The target was the heme-degrading monooxygenase HmoA from Fodinibius, or possibly a single domain of it. The binding site combined a largely helical stretch of polar and charged residues with neighbouring strands that bear aromatic and aliphatic side chains. All structures and binding effects described here were predicted by computation, and none was established by experiment.

Target sequence: MKKSAQQINDLINRDSSVYSATFIFRVKNHDLEFERLNDIIDQVANSNAGFLGKEGWSNNEENKKSVVYYWDSIDALKTFSNHPDHQKAKKNYKKWYNGYEVIISKVLTFKSDNGL

The starting antibody Fv: VH: EVQLVESGGGLVQPGGSLRLSCAASGFTFSSYKIHWVRQAPGKGLEWVASIYSKAGYTSYADSVKGRFTISADTSKNTAYLQMNSLRAEDTAVYYCARDIDWELGIDDFFAYWGQGTLVTVSS VL: DIQMTQSPSSLSASVGDRVTITCRASQSIGNGLAWYQQKPGKAPKLLIYSASRLQSGVPSRFSGSRSGTDFTLTISSLQPEDFATYYCQQGGYFSTTLTFGQGTKVEIK

A model of the two together, with the target as the first chain:
């Protein structure tokens, strides 16, 4: 995460909305283009001023990956989602994924013991 | 109240150029995509181009790539469609439209429309 | 590009009839489909977004549903003001382009 739980809760408490975008996909194959696009997408997120952090997990038995991105505004999420390199990845997703889900949520609270 | 008003349509010869304007009000202009959608006489709807002015992102239908340019002036809350190398098949009513609120969906759906402006490409 | 195949091209119906219009996507688009109504000389009007969600101000006699890549617009009891042309449109999440079906004209019988 780029921001602490206190920083995120400060945004929520100031009546600023915090959003999460969760991407769940089943990986079909990996190649150099896949790795390059993931690196580019990470750079796109990190260069976005509204990016608060991300968390990713894998279930290797099912070839599933889940990544959640946190944003300080809908505009930040729109800028990330509509970036040309992200759009290129979305258009070609079947090259690498057998399945895909996206979940957009508004974050009501964020609690942490800072042990992660 | 969201409003979109197109202008700049008219009669132009093949190979000519025309610039359309979409004056917007009633919303934060840079926070929404603006789209151009056209309809040839007696035909269906065809998406032409989109702009997300906050980040400067644009996209185009294959039928207009290289000939049309979408742009915006955020200080005037106005989007533009520069149409070059016009062809008879570009004859249509041109609508501008605003996206729905993102919180209602992640797809591009056209929640608000202008009245349209007619472009006629004829010798 | 994602092709949207809409049927029928036209239909005739009486006030009070239940009307269904279908749209098929050439590939999976999830719930990424909208329905529009257009009357002659007017701009289109959004009716349904995300396959089944009713736009604000649209009468509840309009509904949308999805089964796989097949989408249906239903008018439960046709009213005089519902005689119009209807279009489906895919929302572009998995594409760089937005595409419409060819339209369905609903005419009074």
């Amino acid at each position: 995460m780029k921001k602490s739980a206190q920083q995120i809760n400060d945004l929520i408490n100031r009546d600023s909305s915090v959003y999460s975008a969760t991407f769940i996909f089943r990986v079909k194959n990996h190649d150099l283009e896949f790795e390059r696009l993931n690196d580019i997408i990470d750079q796109v997120a990190n260069s976005n001023a509204g990016f608060l952090g991300k968390e990713g997990w894998s279930n290797n038995e099912e070839n599933k990956k889940s990544v959640v991105y946190y944003w300080d505004s809908i505009d930040a999420l729109k800028t990330f989602s509509n970036h040309p390199d992200h759009q290129k990845a979305k258009k070609n997703y079947k090259k690498w994924y057998n399945g895909y889900e996206v979940i957009i949520s508004k974050v009501l609270t964020f609690k942490s013991d800072n042990g992660l | 109240e969201v409003q979109l008003v197109e202008s700049g349509g008219g009669l132009v010869q093949p190979g000519g150029s025309l610039r359309l304007s979409c004056a917007a009000s009633g919303f934060t202009f840079s926070s929404y995509k603006i789209h151009w959608v056209r309809q040839a006489p007696g035909k269906g709807l065809e998406w032409v181009a989109s702009i997300y002015s906050k980040a400067g992102y644009t996209s185009y239908a294959d039928s207009v790539k290289g000939r049309f340019t979408i742009s915006a002036d955020t200080s005037k809350n106005t989007a533009y469609l520069q149409m070059n190398s016009l062809r008879a098949e570009d004859t249509a009513v041109y609508y501008c439209a605003r996206d729905i609120d993102w919180e209602l969906g992640i797809d591009d759906f056209f929640a608000y429309w202008g009245q349209g402006t007619l472009v006629t490409v004829s010798s | 590009d994602i092709q949207m195949t809409q049927s029928p091209s036209s239909l005739s119906a009486s006030v009070g009839d239940r009307v269904t219009i279908t749209c098929r996507a050439s590939q999976s688009i999830g719930n990424g489909l909208a329905w529009y109504q257009q009357k002659p000389g007017k701009a289109p009007k959004l009716l349904i977004y995300s396959a089944s969600r009713l736009q604000s101000g649209v009468p509840s006699r309009f509904s949308g549903s999805r089964s796989g890549t097949d989408f249906t617009l239903t008018i439960s009891s046709l009213q005089p003001e519902d005689f119009a042309t209807y279009y489906c449109q895919q929302g572009g999440y998995f594409s760089t382009t937005l595409t419409f079906g060819q339209g369905t004209k609903v005419e009074i019988k």

Numbering is sequential along each chain. Antibody residues are marked VH or VL, and unmarked residues belong to the target. In the starting model, VH S31, K33, Y52, K54 and Y57 met the stretch from D75 to P84. In CDR-H3, VH W102 lay against I74, L77, K78 and S81, VH E103 reached Y19, and VH I106 covered V102 and I104. VL Y93 and VL F94 together contacted K90, Y93, Y100 and V102. Each mutant was made from, and compared with, the best design up to that point, termed the template.

VH D99E left predicted binding about the same. The CDR-H3 aspartate had made no persistent contact, whereas glutamate, one methylene longer, formed a salt bridge with K78. VL Y93 gained contacts with F23 and S81 and VL F94 with F25, while VH K33 stopped packing against N82. These changes brought no net benefit, and the mutation was not kept.

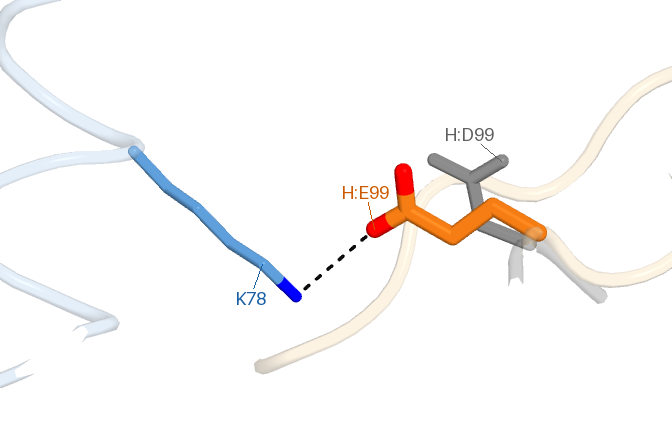
VH D99E beside target K78, with the old side chain in gray, the new one in orange and target residues in blue. The close-ups each come from a single predicted structure, whose polar contacts are dashed; the text follows the consensus of the predictions, so the two can differ.

With VH Y57R and VL T96Y together, the modelled interface deteriorated sharply. VH Y57, in CDR-H2, had hydrogen-bonded to the T79 backbone and lain across T79, N82, H83 and P84, while VL T96, in CDR-L3, had only grazed K91. The mutant could not be placed reliably on the target. Loss of the ring or crowding by the new tyrosine may have been responsible, but the two could not be separated.

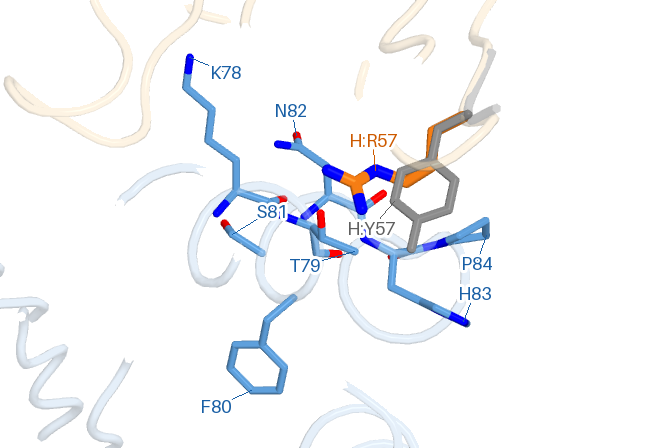
VH Y57R near target residues K78 to P84, with the mutant superimposed on the template's pose.

VH Y57I was computed to be unfavorable. Isoleucine still packed against N82 and P84 but gave up T79 and H83, and it had no hydroxyl to offer the T79 backbone. VH K33 also lost its packing on N82, and VH Y52 its hydrogen bond to the D75 backbone. Hydrophobic character alone thus seemed a poor substitute for the reach, flat surface and polar tip of tyrosine.

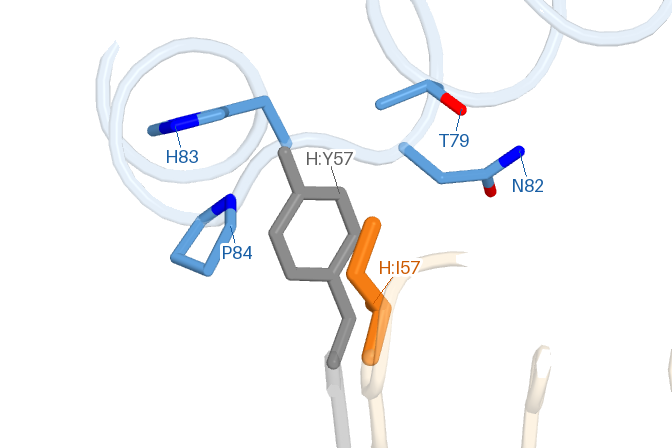
VH Y57I with target T79, N82, H83 and P84.

Predicted affinity increased with VH K54L. The CDR-H2 lysine had both packed against D75 and formed a salt bridge with it. Leucine retained only the packing, and VH Y52 lost its hydrogen bond to T79, so the contacts did not account for the gain. Possibly the ion pair had not repaid the cost of desolvating and immobilising a flexible lysine. This mutant became the template.

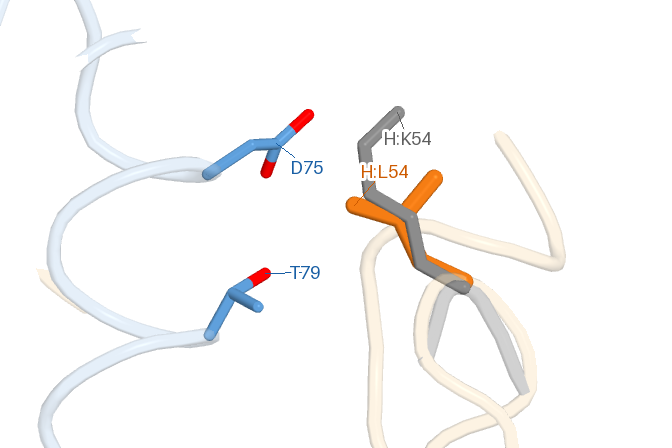
VH K54L with target D75 and T79.

On the new template, VH D99E again made no appreciable difference to predicted affinity. Glutamate once more bridged to K78 where aspartate had no steady partner, and VL F94 picked up V102. In both backgrounds, the added salt bridge appeared to be worth little, and aspartate was retained.

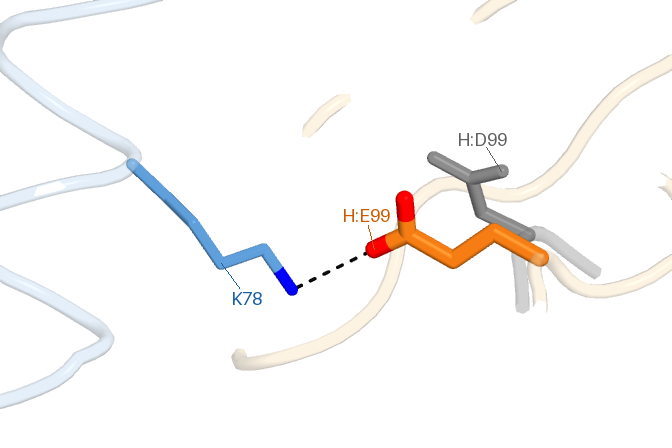
VH D99E and target K78.

The computed effect of VL G30Y was neutral. Glycine at this CDR-L1 position had only brushed Y100, and the much larger tyrosine did no more. The position probably lay at the rim of the interface, where a ring could be accommodated without being buried. The template was unchanged.

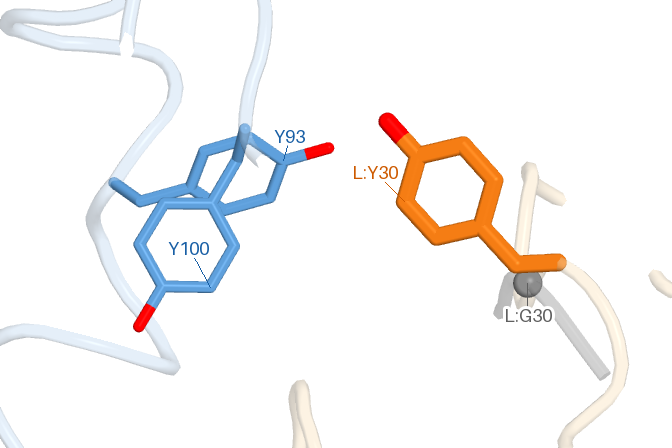
VL G30Y with target Y93 and Y100.

Combining VH Y57A with VH I106Y gave weaker predicted binding. Alanine kept only a marginal contact with N82 in place of the tyrosine's hydrogen bond and broad packing, while VH Y106 covered V102 and I104 as isoleucine had. VH Y52 lost its bond to the D75 backbone and exchanged packing on T79 for N82, VH A55 met T79, and VH D99 paired with K78. Given the isoleucine result, removal of VH Y57 was the likelier cause, although VH I106Y was not tested alone.

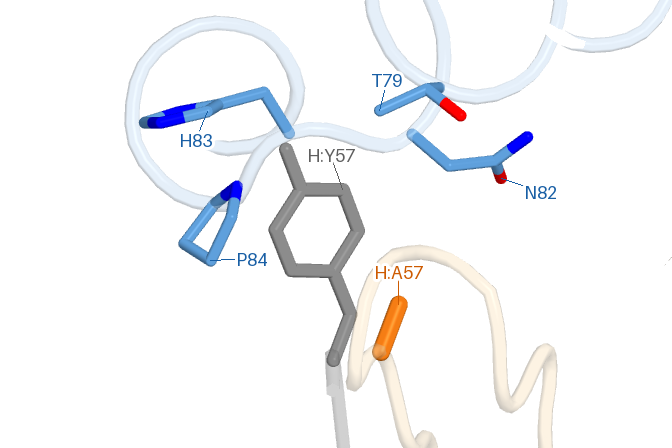
VH Y57A with target T79, N82, H83 and P84.

VL G92R caused a large decrease in predicted affinity. The CDR-L3 glycine had made only slight contact with Q87, and the mutant yielded no dependable pose from which to read new contacts. A long, positively charged side chain may have been poorly suited to the neighbourhood of K90 and K91, or it may have disturbed the loop carrying VL Y93 and VL F94.

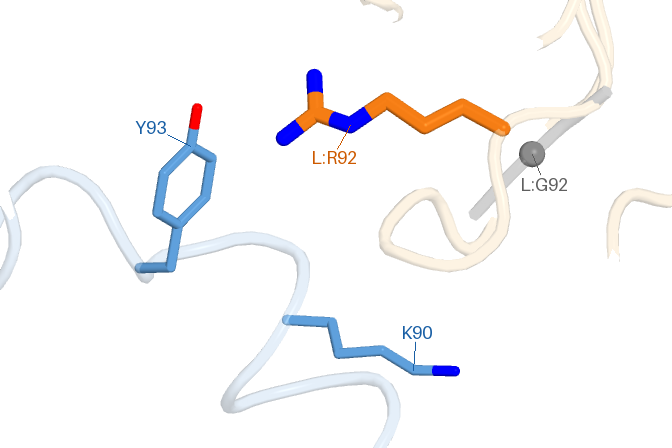
VL G92R near target K90 and Y93, with the mutant superimposed on the template's pose.

For VH K33D, predicted binding was much weaker. The CDR-H1 lysine had hydrogen-bonded to N82, whereas the short aspartate came only into glancing contact with N82 and K78 and formed no salt bridge. VH W102 lost I74, and a hydrogen bond gained between VH E103 and Y19 did not compensate. The position seemed to need a donor long enough to reach N82, although the charge reversal may also have mattered.

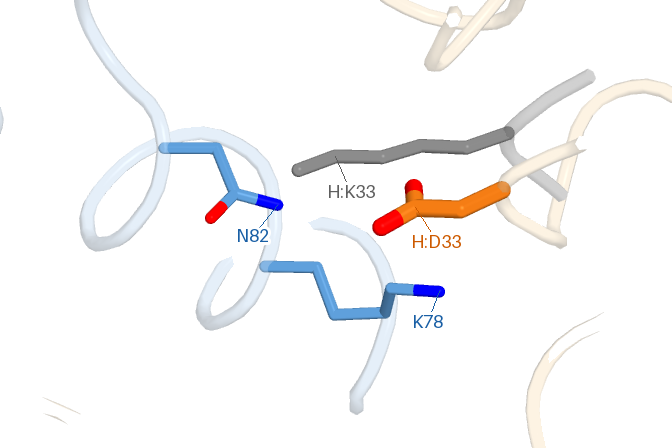
VH K33D with target K78 and N82.

VH Y52N was computed to be strongly unfavorable. In the template, this CDR-H2 tyrosine had packed against K78 and T79 and hydrogen-bonded to the D75 backbone. With asparagine, the position of the antibody on the target became uncertain. An amide can also form hydrogen bonds, but it presumably lacked the length and surface needed to replace the ring.

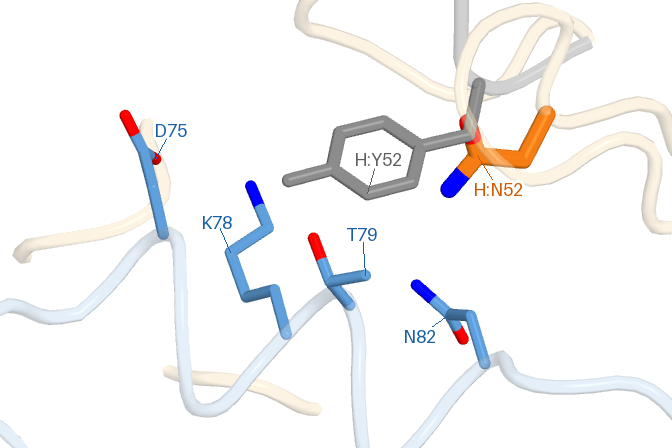
VH Y52N near target D75, K78, T79 and N82.

The pair VL G30D and VL F94M neither improved nor impaired the modelled interface. Aspartate lost the faint contact that glycine had made with Y100. In CDR-L3, methionine preserved the phenylalanine's packing on Y93 and Y100 and added K90, suggesting that a flexible hydrophobic side chain could also occupy this aromatic patch. Neither mutation was carried forward.

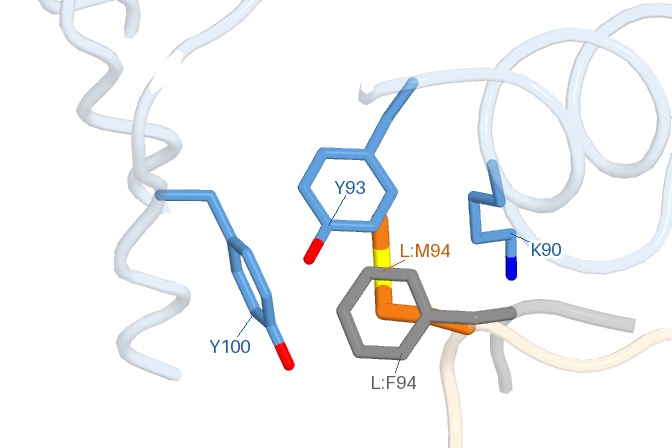
VL F94M with target K90, Y93 and Y100.

Predicted affinity was essentially unchanged by VH L54M. Methionine packed against D75 just as leucine had, which implied that the exact shape of the nonpolar side chain mattered little. Leucine remained in the template.

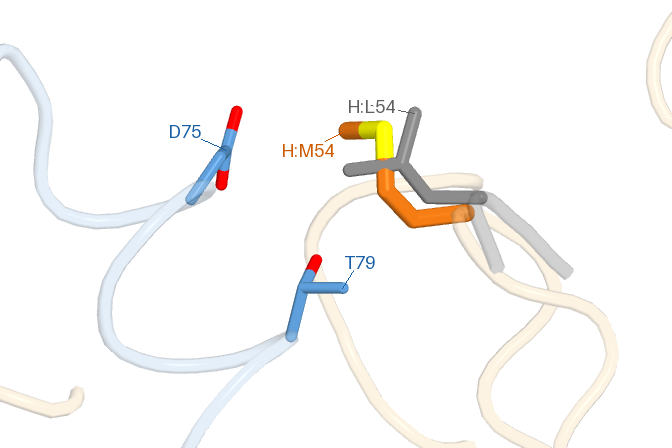
VH L54M with target D75 and T79.

When VH G105S and VL G92D were introduced together, the modelled interface improved. Neither glycine nor serine at VH 105, in CDR-H3, made a lasting target contact, and VL 92 merely exchanged a slight contact with Q87 for one with Y100. Elsewhere, VH Y52 regained its hydrogen bond to T79, and VL F94 took over V102 from VL Y93. The benefit may have been indirect, since replacing glycine can restrict a loop's conformations. A negative charge might also have suited the lysine-rich surroundings, consistent with the arginine result at VL 92. Neither mutation could be credited individually, and both entered the template.

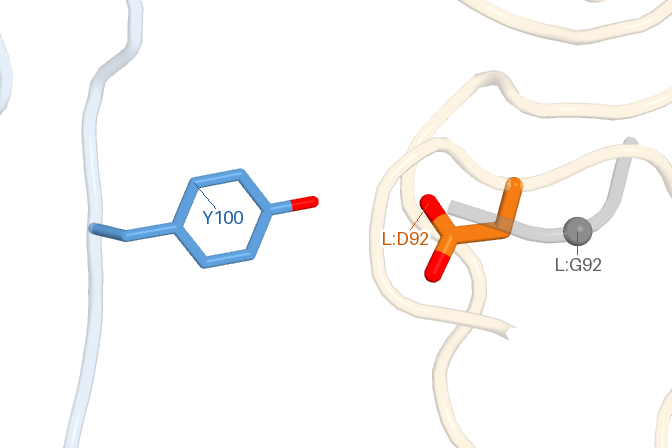
VL G92D beside target Y100, with the previous template superimposed on the mutant's pose.

VH Y57D with VL Y93P made predicted binding far weaker. VH Y57 had held its usual contacts between T79 and P84. VL Y93, in this template, packed against F23 and K90, hydrogen-bonded to S81 and made a backbone hydrogen bond with K90. The mutant had no well-defined pose. Both rings were removed, and proline additionally constrains the backbone and lacks an amide hydrogen, so either mutation could have been damaging.

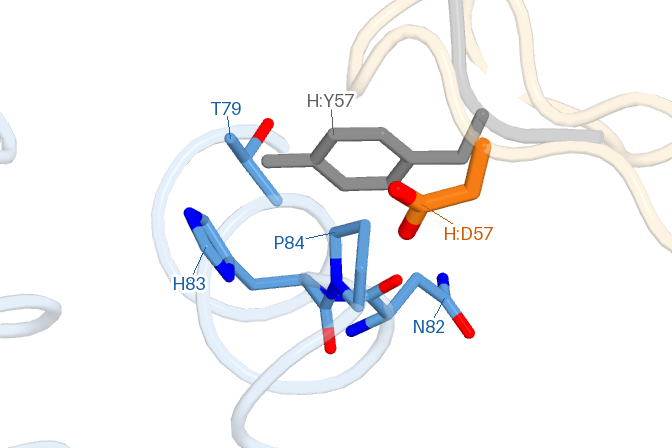
VH Y57D near target T79, N82, H83 and P84, with the mutant superimposed on the template's pose.

VH L54P had little net effect on predicted binding. Proline gave up the packing on D75 and only skimmed T79. VH Y52 lost its hydrogen bonds to the D75 backbone and T79, and VH Y57 its bond to the T79 backbone, while VH Y52 gained packing on N82 and VH A55 on T79 and N82. The new packing may have offset these losses. This tolerance suggested that the earlier gain owed more to removing lysine than to any particular contact of leucine. Proline was not adopted.

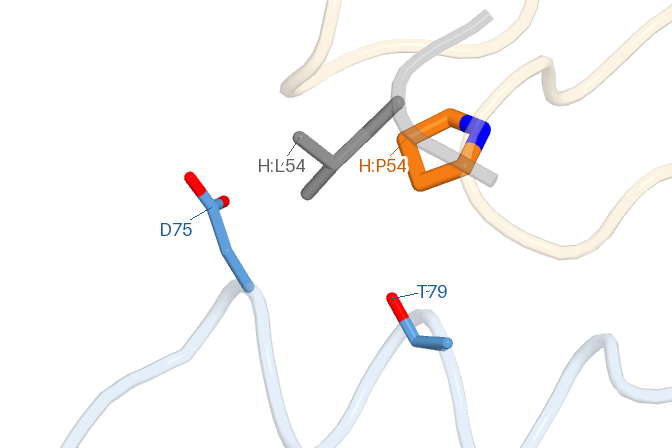
VH L54P with target D75 and T79.

The best design overall carried VH K54L, VH G105S and VL G92D, and its predicted binding was far stronger than that of the starting antibody, with a confidently modelled interface.

Its sequence was: VH: EVQLVESGGGLVQPGGSLRLSCAASGFTFSSYKIHWVRQAPGKGLEWVASIYSLAGYTSYADSVKGRFTISADTSKNTAYLQMNSLRAEDTAVYYCARDIDWELSIDDFFAYWGQGTLVTVSS VL: DIQMTQSPSSLSASVGDRVTITCRASQSIGNGLAWYQQKPGKAPKLLIYSASRLQSGVPSRFSGSRSGTDFTLTISSLQPEDFATYYCQQGDYFSTTLTFGQGTKVEIK

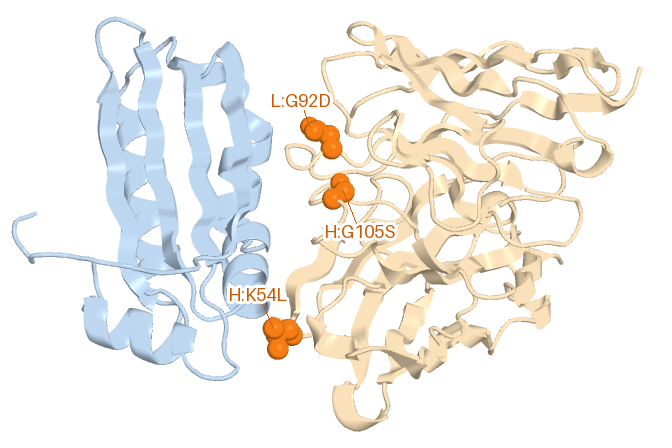
The final complex, with the target in pale blue, the antibody in pale orange and side chains differing from the start as orange spheres.

Taken together, the predictions favored tyrosines at VH 52 and VH 57, whose rings covered the stretch from K78 to P84 while offering hydrogen bonds around D75 and T79, and a long donor such as VH K33 for N82. VH S31, bonded to D75 and K78, and VH W102, packed on L77, K78 and S81, also contributed to the final interface but were never varied. The aromatic side of the site was met by VL Y93 at F23, S81 and K90 and by VL F94 at F25, K90, Y93, Y100 and V102, supported by VH I106 at V102 and VL T96 at Q87 and K91. Large hydrophobic side chains appeared to suit this surface, with methionine tolerated at VL 94. The models preferred a nonpolar residue to lysine at VH 54, and the pairing of VH S105 with VL D92 to the original glycines, whereas changes at VL 30 and a salt bridge from VH 99 to K78 offered no advantage. They argued against replacing either CDR-H2 tyrosine with a smaller, nonaromatic residue, against aspartate at VH 33 and against arginine at VL 92.